# Side-chain requirements for a minibinder to a Parabacteroides DapH/DapD/GlmU-related protein

The target was a DapH/DapD/GlmU-related protein from Parabacteroides. Its site was a largely hydrophobic helical surface near the N-terminus, together with nearby loop residues. All structures and binding outcomes described here were computational predictions, not measurements.

Target sequence: MFFYSIGENIKNIIALMYTKLIWKNARLVRLPFYARNQRNIIMSKGFTCGYNCRLSAGSDIVGGKIVFGKNFTMGDNCQLEGQGGLTIGDDVLLASRVFIGTTSHGKYVGERQDSPTTKPNERKIYYQSVEIGNNCWIGNGVVILSGVTIGNGCIVGANSVITKNIPDECMVVGVPARIIKKYSKDTGRWELYMP

Starting binder, 91 residues: DDFEDLKFLKNLSLKLKKLIFNAFQSALSIFEGIDFSSLVDAYASIESKEEKKKYYTALKNSKNPIIRRFFRFAGKYFPEFFGDFGGDFLD

The two are predicted to dock like this:
């Protein structure tokens, strides 16, 4: 901790005061911070986030909660849309500019699909939960789409788009993301994944 | 004490405390929708010790948990602005 401006030091003090006043269990919530349906956002000990983050839990009608495990950290400018339910385990690191969605407009697979001539805002909203296990590192600019489960001990490369479930102890990258490595307990190494 | 991590505030100069307190109540008002600066100004404008004590007591025991926590916190760590808790003493 070296030479911060006077303005930055004051902002950090204000953020700490805000955190201790408003958020039970959180370590440091930096401002600005935006929360919708705040009572459905459950923080655990060690919660830390950067600037300009947005968390939106479900209303009393929709009911989705955002639940964070212990020692959760995220960077700046993250947007977590948990109206469909979002559960994140212990010791997870989200980098900056991470987006997690739990809603979608319309249906575009299966028997009944929405026509492109309908107005997107008038299509049915679908809610599908997202789950992230323990000990995950989610890189800068990652997008996680609704209905995805990410297992324990996963690494998600920067700017990846996660459209499918990821098993435990996988490293994934790309748009859409693909597994490039799996951790082998037998060798103690991250081994190249050969599908 | 819920605010143990903030004990360093007691050691700040009065000038710096005033700056931080004013900035904090402004920021909190923006994010929580409660006009804390008006509540603090109303306290400061009361000349009667007895009425100041009644007013401060109502705030620190408010049914609104954010108002209640704010004024209990402010009385403890910024007593220079609330030292007149009906007893004319700094806490």
């Amino acid at each position: 901790m070296f030479f911060y401006s006077i303005g930055e030091n004051i902002k950090n003090i204000i953020a700490l005061m805000y955190t201790k006043l408003i958020w039970k269990n959180a370590r440091l919530v930096r401002l600005p911070f935006y929360a919708r349906n705040q009572r459905n956002i459950i923080m655990s000990k060690g919660f830390t986030c950067g600037y300009n983050c947005r968390l939106s839990a479900g209303s009393d009608i929709v009911g989705g909660k955002i639940v964070f495990g212990k020692n959760f950290t995220m960077g700046d400018n993250c947007q977590l849309e948990g109206q469909g339910g979002l559960t994140i385990g212990d010791d997870v690191l989200l980098a900056s500019r991470v987006f997690i969605g739990t809603t979608s407009h319309g249906k575009y697979v299966g028997e009944r699909q929405d026509s492109p001539t309908t107005k997107p805002n008038e299509r049915k909203i679908y809610y599908q939960s997202v789950e992230i296990g323990n000990n995950c590192w989610i890189g800068n600019g990652v997008v996680i789409l609704s209905g995805v489960t990410i297992g324990n001990g996963c690494i998600v490369g920067a700017n990846s788009v996660i459209t499918k479930n990821i098993p435990d102890e996988c490293m994934v990258v790309g748009v859409p993301a693909r597994i490039i490595k799996k951790y082998s307990k037998d060798t103690g190494r991250w081994e190249l994944y050969m599908p | 004490d819920d605010f143990e991590d903030l004990k360093f505030l007691k050691n700040l100069s009065l000038k710096l405390k005033k700056l931080i307190f004013n900035a904090f109540q402004s920021a909190l008002s923006i994010f929580e929708g409660i006009d804390f600066s008006s509540l603090v100004d109303a306290y400061a404008s009361i000349e009667s010790k007895e009425e100041k004590k009644k007013y401060y007591t109502a705030l620190k025991n408010s049914k609104n948990p954010i108002i209640r926590r704010f004024f209990r916190f402010a009385g403890k760590y910024f007593p220079e602005f609330f030292g007149d808790f009906g007893g004319d003493f700094l806490d």

The binder's helices 1, 2 and 5 met the target's helical surface between Ile10 and Ile22, and helix 2 extended to target Leu31. Throughout, swapped residues belong to the binder and the residues they touch to the target.

## Helix 2 and the flanking aromatic residues

The first mutant was Ala23→Leu + Ala27→Val + Phe31→Ile. Ala23 had rested on Ile14, Ala27 had grazed it, and Phe31 had lain against Leu31 and Pro32. Predicted binding strengthened greatly, and this became the running best. Val27 packed on Ile14, Ile31 met Tyr18 and Leu31, and Leu23 only brushed Ile10 and Ile14. Better hydrophobic filling may have helped, though no swap could be credited individually.

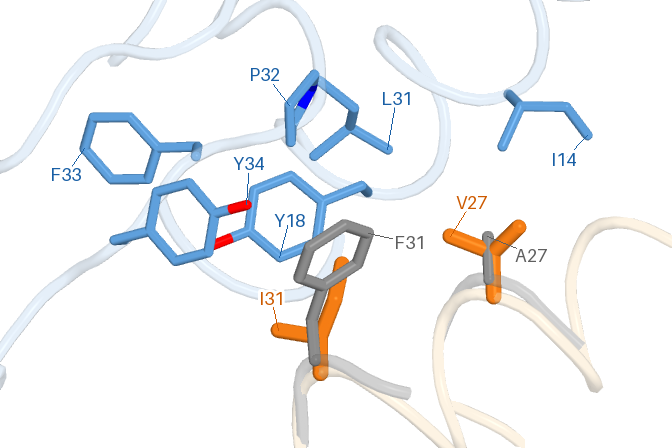
Phe31→Ile and Ala27→Val near target Ile14, Tyr18 and Leu31, with old side chains gray, new ones orange and target residues blue. Here and below, any dashes link polar atoms that lie close in one sampled model; the text goes by what most predictions agree on, which may be fewer bonds.

Phe8→Tyr + Leu23→Pro + Phe73→Tyr altered Leu23 and the rings touching Ile13 (Phe8) and Met17 and Leu21 (Phe73). Modelled engagement fell far below the running best, and no reliable pose emerged. Proline may have disrupted helix 2, or the added hydroxyls may have suited their nonpolar surroundings poorly.

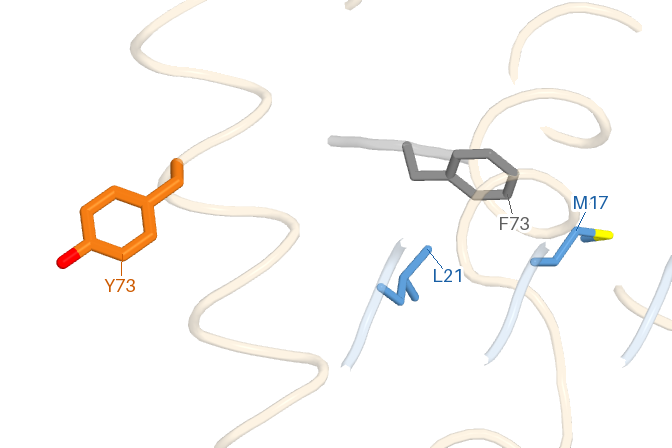
Phe73→Tyr laid onto the earlier design's pose, beside target Met17 and Leu21.

In Asp2→Lys + Phe3→Tyr + Phe70→Pro, Asp2 had skimmed Lys20, Phe3 had covered Lys20 and Leu21, and Phe70 had touched Leu21. The mutant was predicted to bind much more loosely and could not be placed with confidence. Proline in helix 5 was a plausible cause, as was a positive charge near target Lys20.

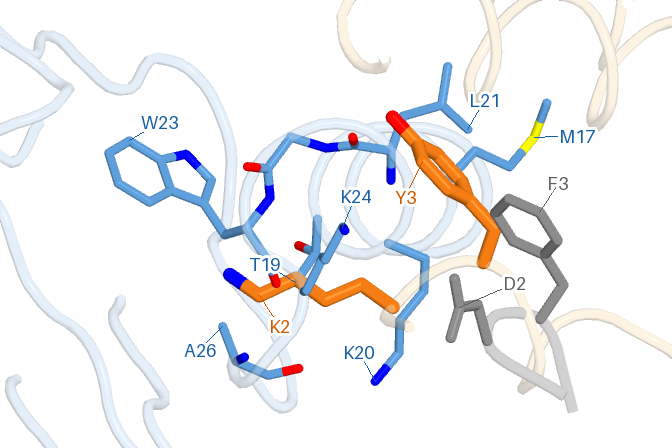
Asp2→Lys and Phe3→Tyr laid onto the earlier design's pose, near target Lys20 and Leu21.

## The length of helix 2

Leu28→Val shortened a side chain that spanned Leu21 and Ile22. It weakened the predicted interaction. Valine kept only Leu21, which binder Phe3 no longer touched, suggesting that this position needed leucine's reach.

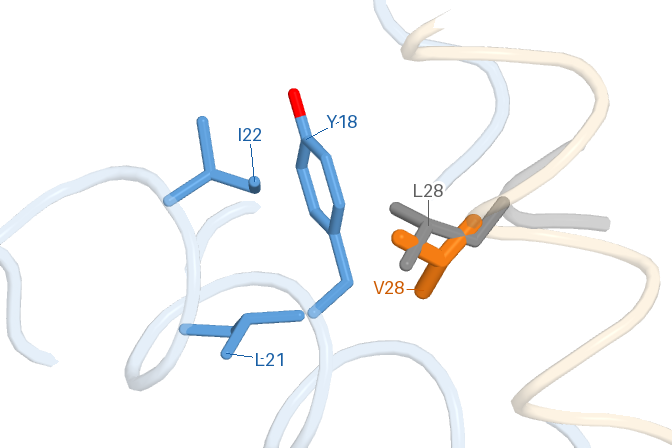
Leu28→Val beside target Tyr18, Leu21 and Ile22.

Lys15→Ser replaced a residue with no steady target contact. Computed engagement was comparable to the running best, and the swap was not kept. Serine likewise stayed clear of the target.

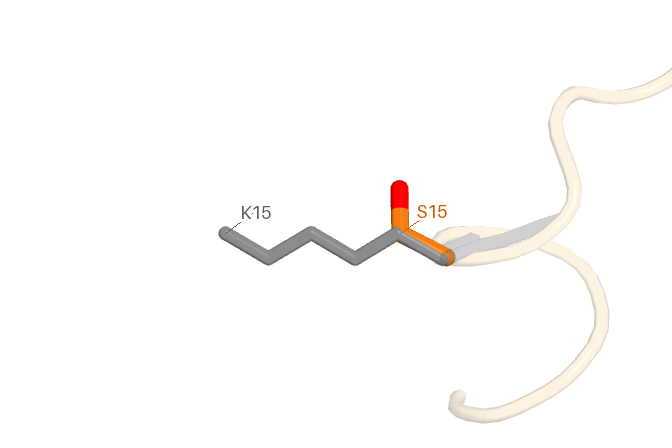
Lys15→Ser, with no target residue close enough to be drawn.

Phe24→Met removed the ring nestled among Ile14, Met17, Tyr18 and Leu21. The result was a far looser predicted binder. Methionine reached the same residues, but binder Ile31 lost target Leu31 and binder Phe70 lost Leu21. A rigid, flat ring probably seated the surrounding interface in a way a flexible chain could not.

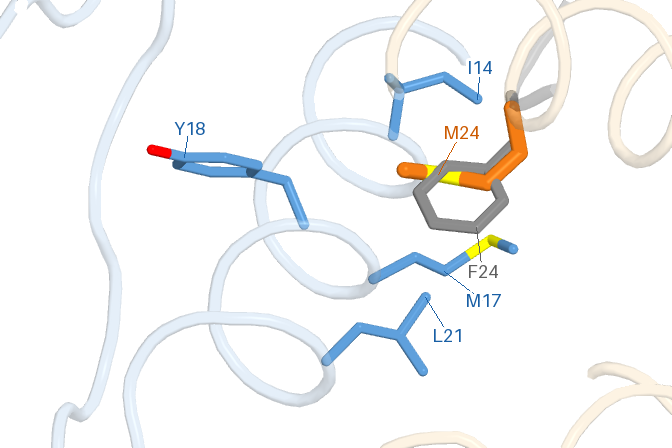
Phe24→Met among target Ile14, Met17, Tyr18 and Leu21.

Leu16→Met + Val27→Ala + Ile31→Gln changed the noncontacting Leu16, along with Val27 on Ile14 and Ile31 on Tyr18 and Leu31. Predicted binding was essentially unchanged, and the running best stayed. Met16 remained off the target, and Ala27 only grazed Ile14 and Leu31. Gln31 kept isoleucine's partners and hydrogen-bonded to the backbone of Phe33, perhaps offsetting the thinner packing at position 27.

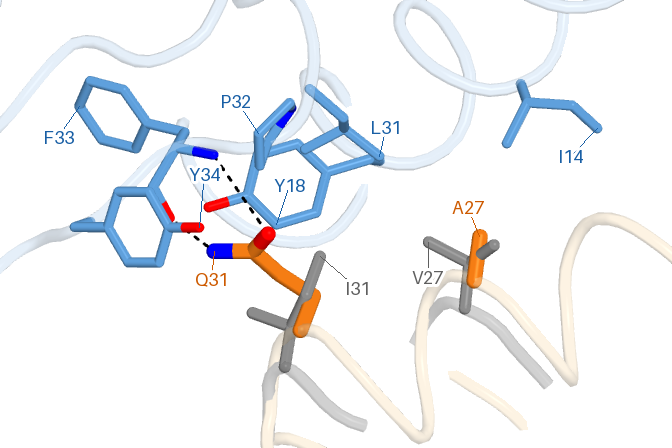
Ile31→Gln and Val27→Ala near target Ile14, Tyr18, Leu31 and Phe33.

## The Lys20 edge, the central patch and the periphery

Asp5→Trp replaced a residue that lay against Lys20 and formed a salt bridge with it. Modelled engagement was sharply reduced. Tryptophan settled on Ile13 and Leu16, while binder Phe3 lost Leu21 and binder Leu6 lost Leu16 and Met17. The charge pair may have held helix 1 in register, and the bulky indole may also have displaced it.

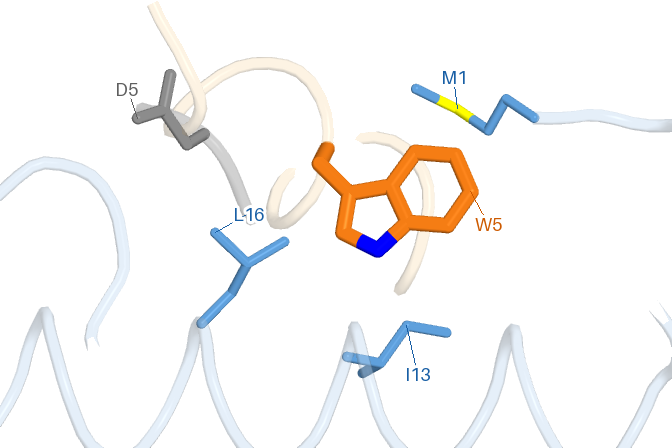
Asp5→Trp near target Ile13 and Leu16, with the old binder laid onto the new pose.

Phe24→Val again altered the ring contacting Ile14, Met17, Tyr18 and Leu21. The mutant was expected to bind far more loosely and yielded no dependable pose. Valine was presumably too short to fill the ring's space.

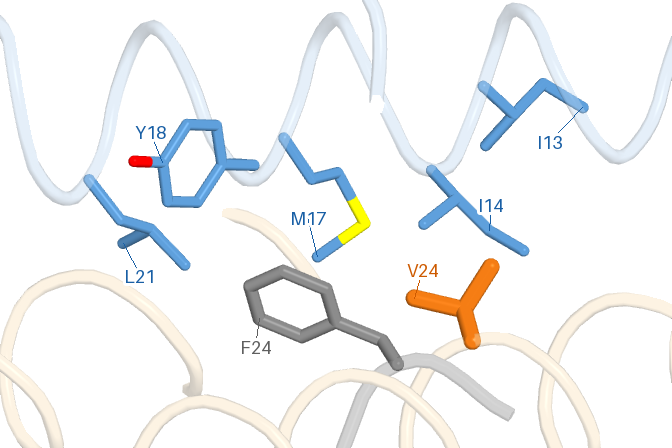
Phe24→Val with target Ile14, Met17, Tyr18 and Leu21.

Ile30→Lys changed a helix 2 residue lacking steady target contact. It strengthened predicted binding and was carried into the running best. Lysine made no steady contact either, so the contacts did not explain the gain. A charged side chain may simply have suited an exposed position better.

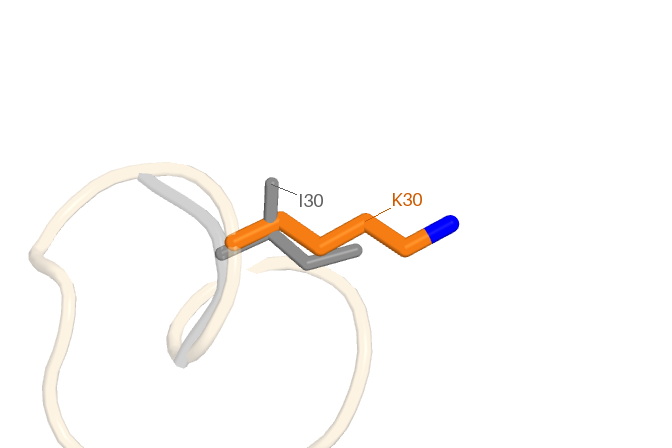
Ile30→Lys, with no target residue near enough to be shown.

## Helix 5 and its partners around Leu21

Arg69→Leu replaced a residue that touched Leu21 and hydrogen-bonded to the backbone of Lys20 and Leu21. Computed engagement fell below the running best. Leucine preserved the packing but could not donate side-chain hydrogen bonds, the likely reason for the loss. Backbone carbonyls near a helix end often lack partners, and arginine is well suited to reach them.

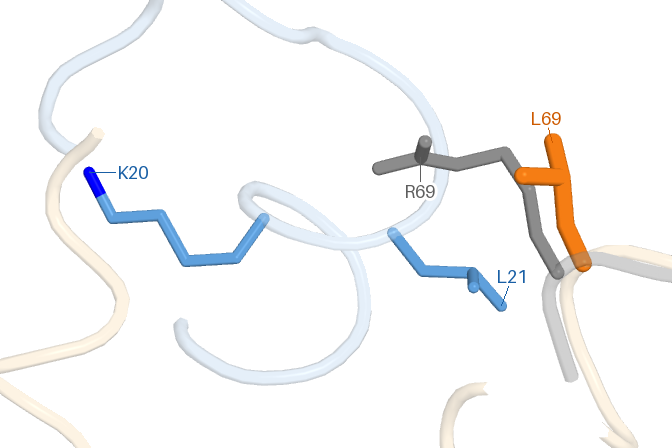
Arg69→Leu beside target Lys20 and Leu21.

Leu16→Asp + Tyr43→Phe + Arg69→Leu combined that swap with two at positions without steady target contact. This was a much looser predicted binder, with no credible pose. The loss exceeded that from Arg69→Leu alone, implicating one or both added swaps. Aspartate may have disturbed the binder's own hydrophobic packing.

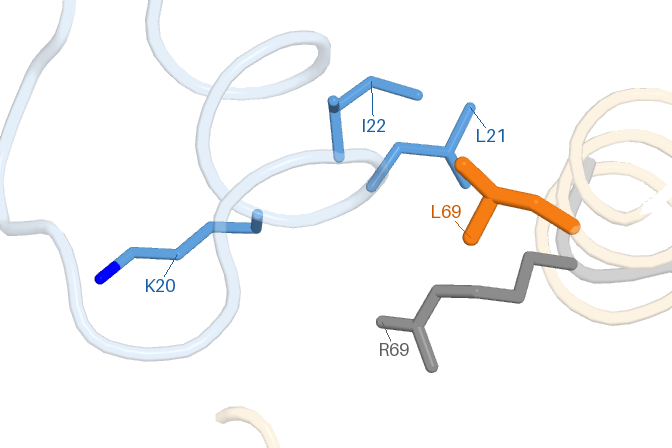
Arg69→Leu laid onto the earlier design's pose, near target Lys20, Leu21 and Ile22.

In Leu19→Tyr + Phe24→Met + Leu28→Met, Leu19 had brushed Ile10, Phe24 had occupied the central patch, and Leu28 had spanned Leu21 and Ile22. The predicted interaction weakened greatly. Met24 retained the ring's partners, Tyr19 packed on Ile10, Met28 added Tyr18, and binder Leu23 settled on Ile14. However, binder Leu9 lost Met17 and binder Phe70 lost Leu21. Phe24→Met had been very costly alone and could have accounted for the result.

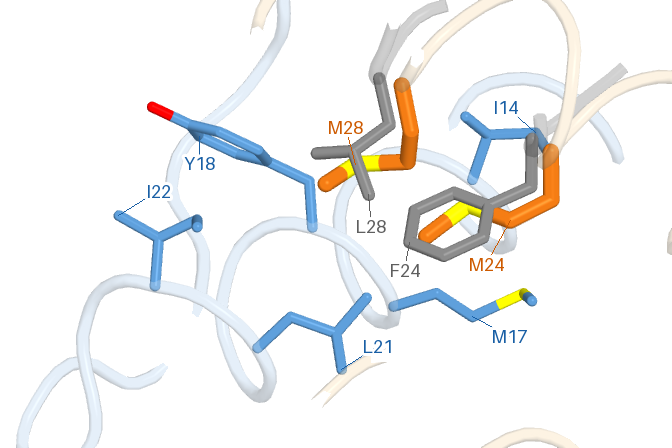
Phe24→Met and Leu28→Met against target Ile14, Met17, Tyr18, Leu21 and Ile22.

## Outlying positions and the interface rim

Lys15→Ser + Ser26→Lys + Glu47→Asp involved no residue in steady contact with the target. Modelled engagement improved, and all three swaps joined the running best. The new residues also stayed off the target, leaving the gain unexplained by contacts. Lys15→Ser had earlier been neutral alone, which pointed tentatively to the other swaps or the combination.

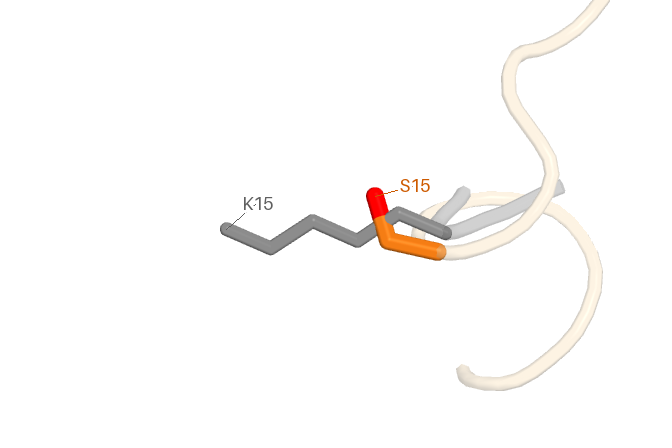
Lys15→Ser, with no target residue within drawing range.

Leu16→Asp + Tyr43→Phe + Arg69→Leu was then applied to this running best, in which only Arg69 of the three engaged the target, through the backbone of Lys20 and Leu21. Predicted binding was again far looser, without a trustworthy pose. The newly adopted swaps evidently did not compensate.

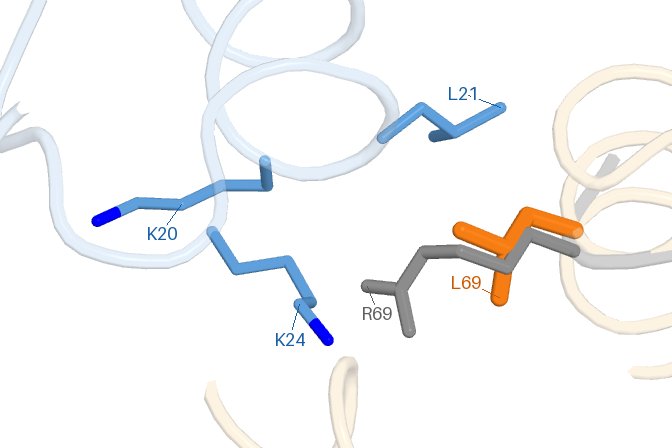
Arg69→Leu overlaid on the earlier design's pose, near target Lys20, Leu21 and Lys24.

Leu23→Tyr + Ile31→Met + Glu32→Gly altered contacts with Ile14 (Leu23), Tyr18 and Leu31 (Ile31), and Ile22 (Glu32). It weakened the computed interaction. Tyr23 kept Ile14 and Met31 additionally reached Phe33, but Gly32 made no steady contact. Binder Leu28 also lost Ile22, and binder Phe73 lost Leu21. Glycine, a poor helix former, may have loosened this end of helix 2.

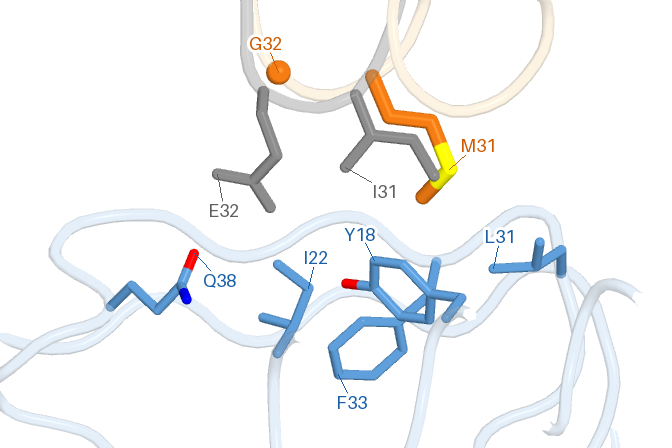
Ile31→Met and Glu32→Gly near target Tyr18, Ile22, Leu31 and Phe33.

In Asp5→Ile + Phe24→Tyr + Ile31→Met, Asp5 had paired with Lys20, Phe24 had filled the central patch, and Ile31 had touched Tyr18 and Leu31. Modelled engagement was reduced. Ile5 moved to Leu16 and Met17, Tyr24 retained only Met17, and Met31 added Phe33. Elsewhere, binder Phe8, Ile20 and Tyr77 gained contacts, while binder Phe3 lost Lys20 and Leu21 and binder Leu6 lost Leu16. The missing salt bridge or the added hydroxyl could have driven this rearrangement.

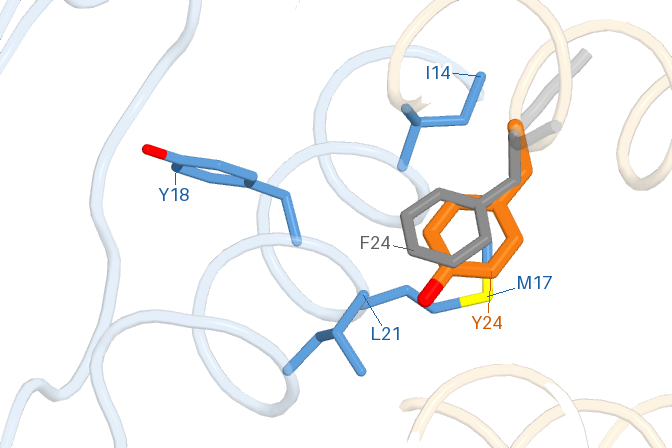
Phe24→Tyr among target Ile14, Met17, Tyr18 and Leu21.

## The interface as a whole

The overall best design carried Lys15→Ser + Ala23→Leu + Ser26→Lys + Ala27→Val + Ile30→Lys + Phe31→Ile + Glu47→Asp. It was predicted to bind far better than the starting design, with a confidently modelled interface.

Final binder: DDFEDLKFLKNLSLSLKKLIFNLFQKVLSKIEGIDFSSLVDAYASIDSKEEKKKYYTALKNSKNPIIRRFFRFAGKYFPEFFGDFGGDFLD

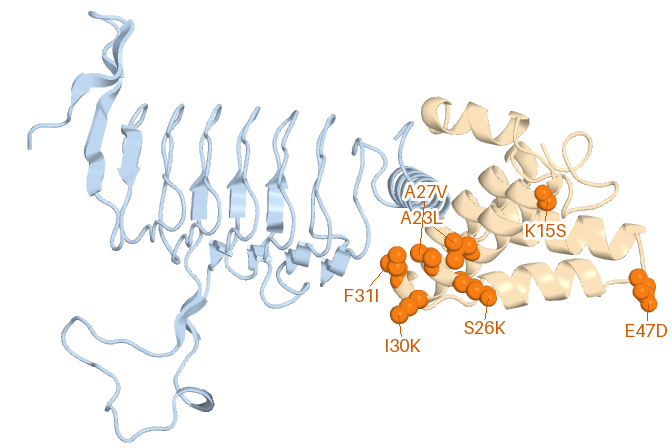
The final complex, with the target pale blue, the binder pale orange and side chains that differ from the start as orange spheres.

The predictions favored a hydrophobic face over the target's helix, centered on phenylalanine at binder position 24, with leucine at 28 reaching target Leu21 and Ile22. Binder Phe3, Leu6, Phe8, Leu9, Ile20, Ile66, Phe70, Phe73 and Phe78 completed that face, although none was tested alone. Aliphatic residues at 23, 27 and 31 were favored as a group over target Ile14, Tyr18 and Leu31, and glutamine at 31 was tolerated in combination. At the polar edge, the predictions preferred binder Asp5 paired with target Lys20 and binder Arg69 bonded to the backbone of target Lys20 and Leu21. Away from the target, they favored lysine at 30.

They disfavored replacing the ring at 24, shortening 28, and putting hydrophobic residues at 5 or 69. Combinations that placed proline or glycine in the contacting helices, or aspartate at 16, were also predicted to bind more weakly.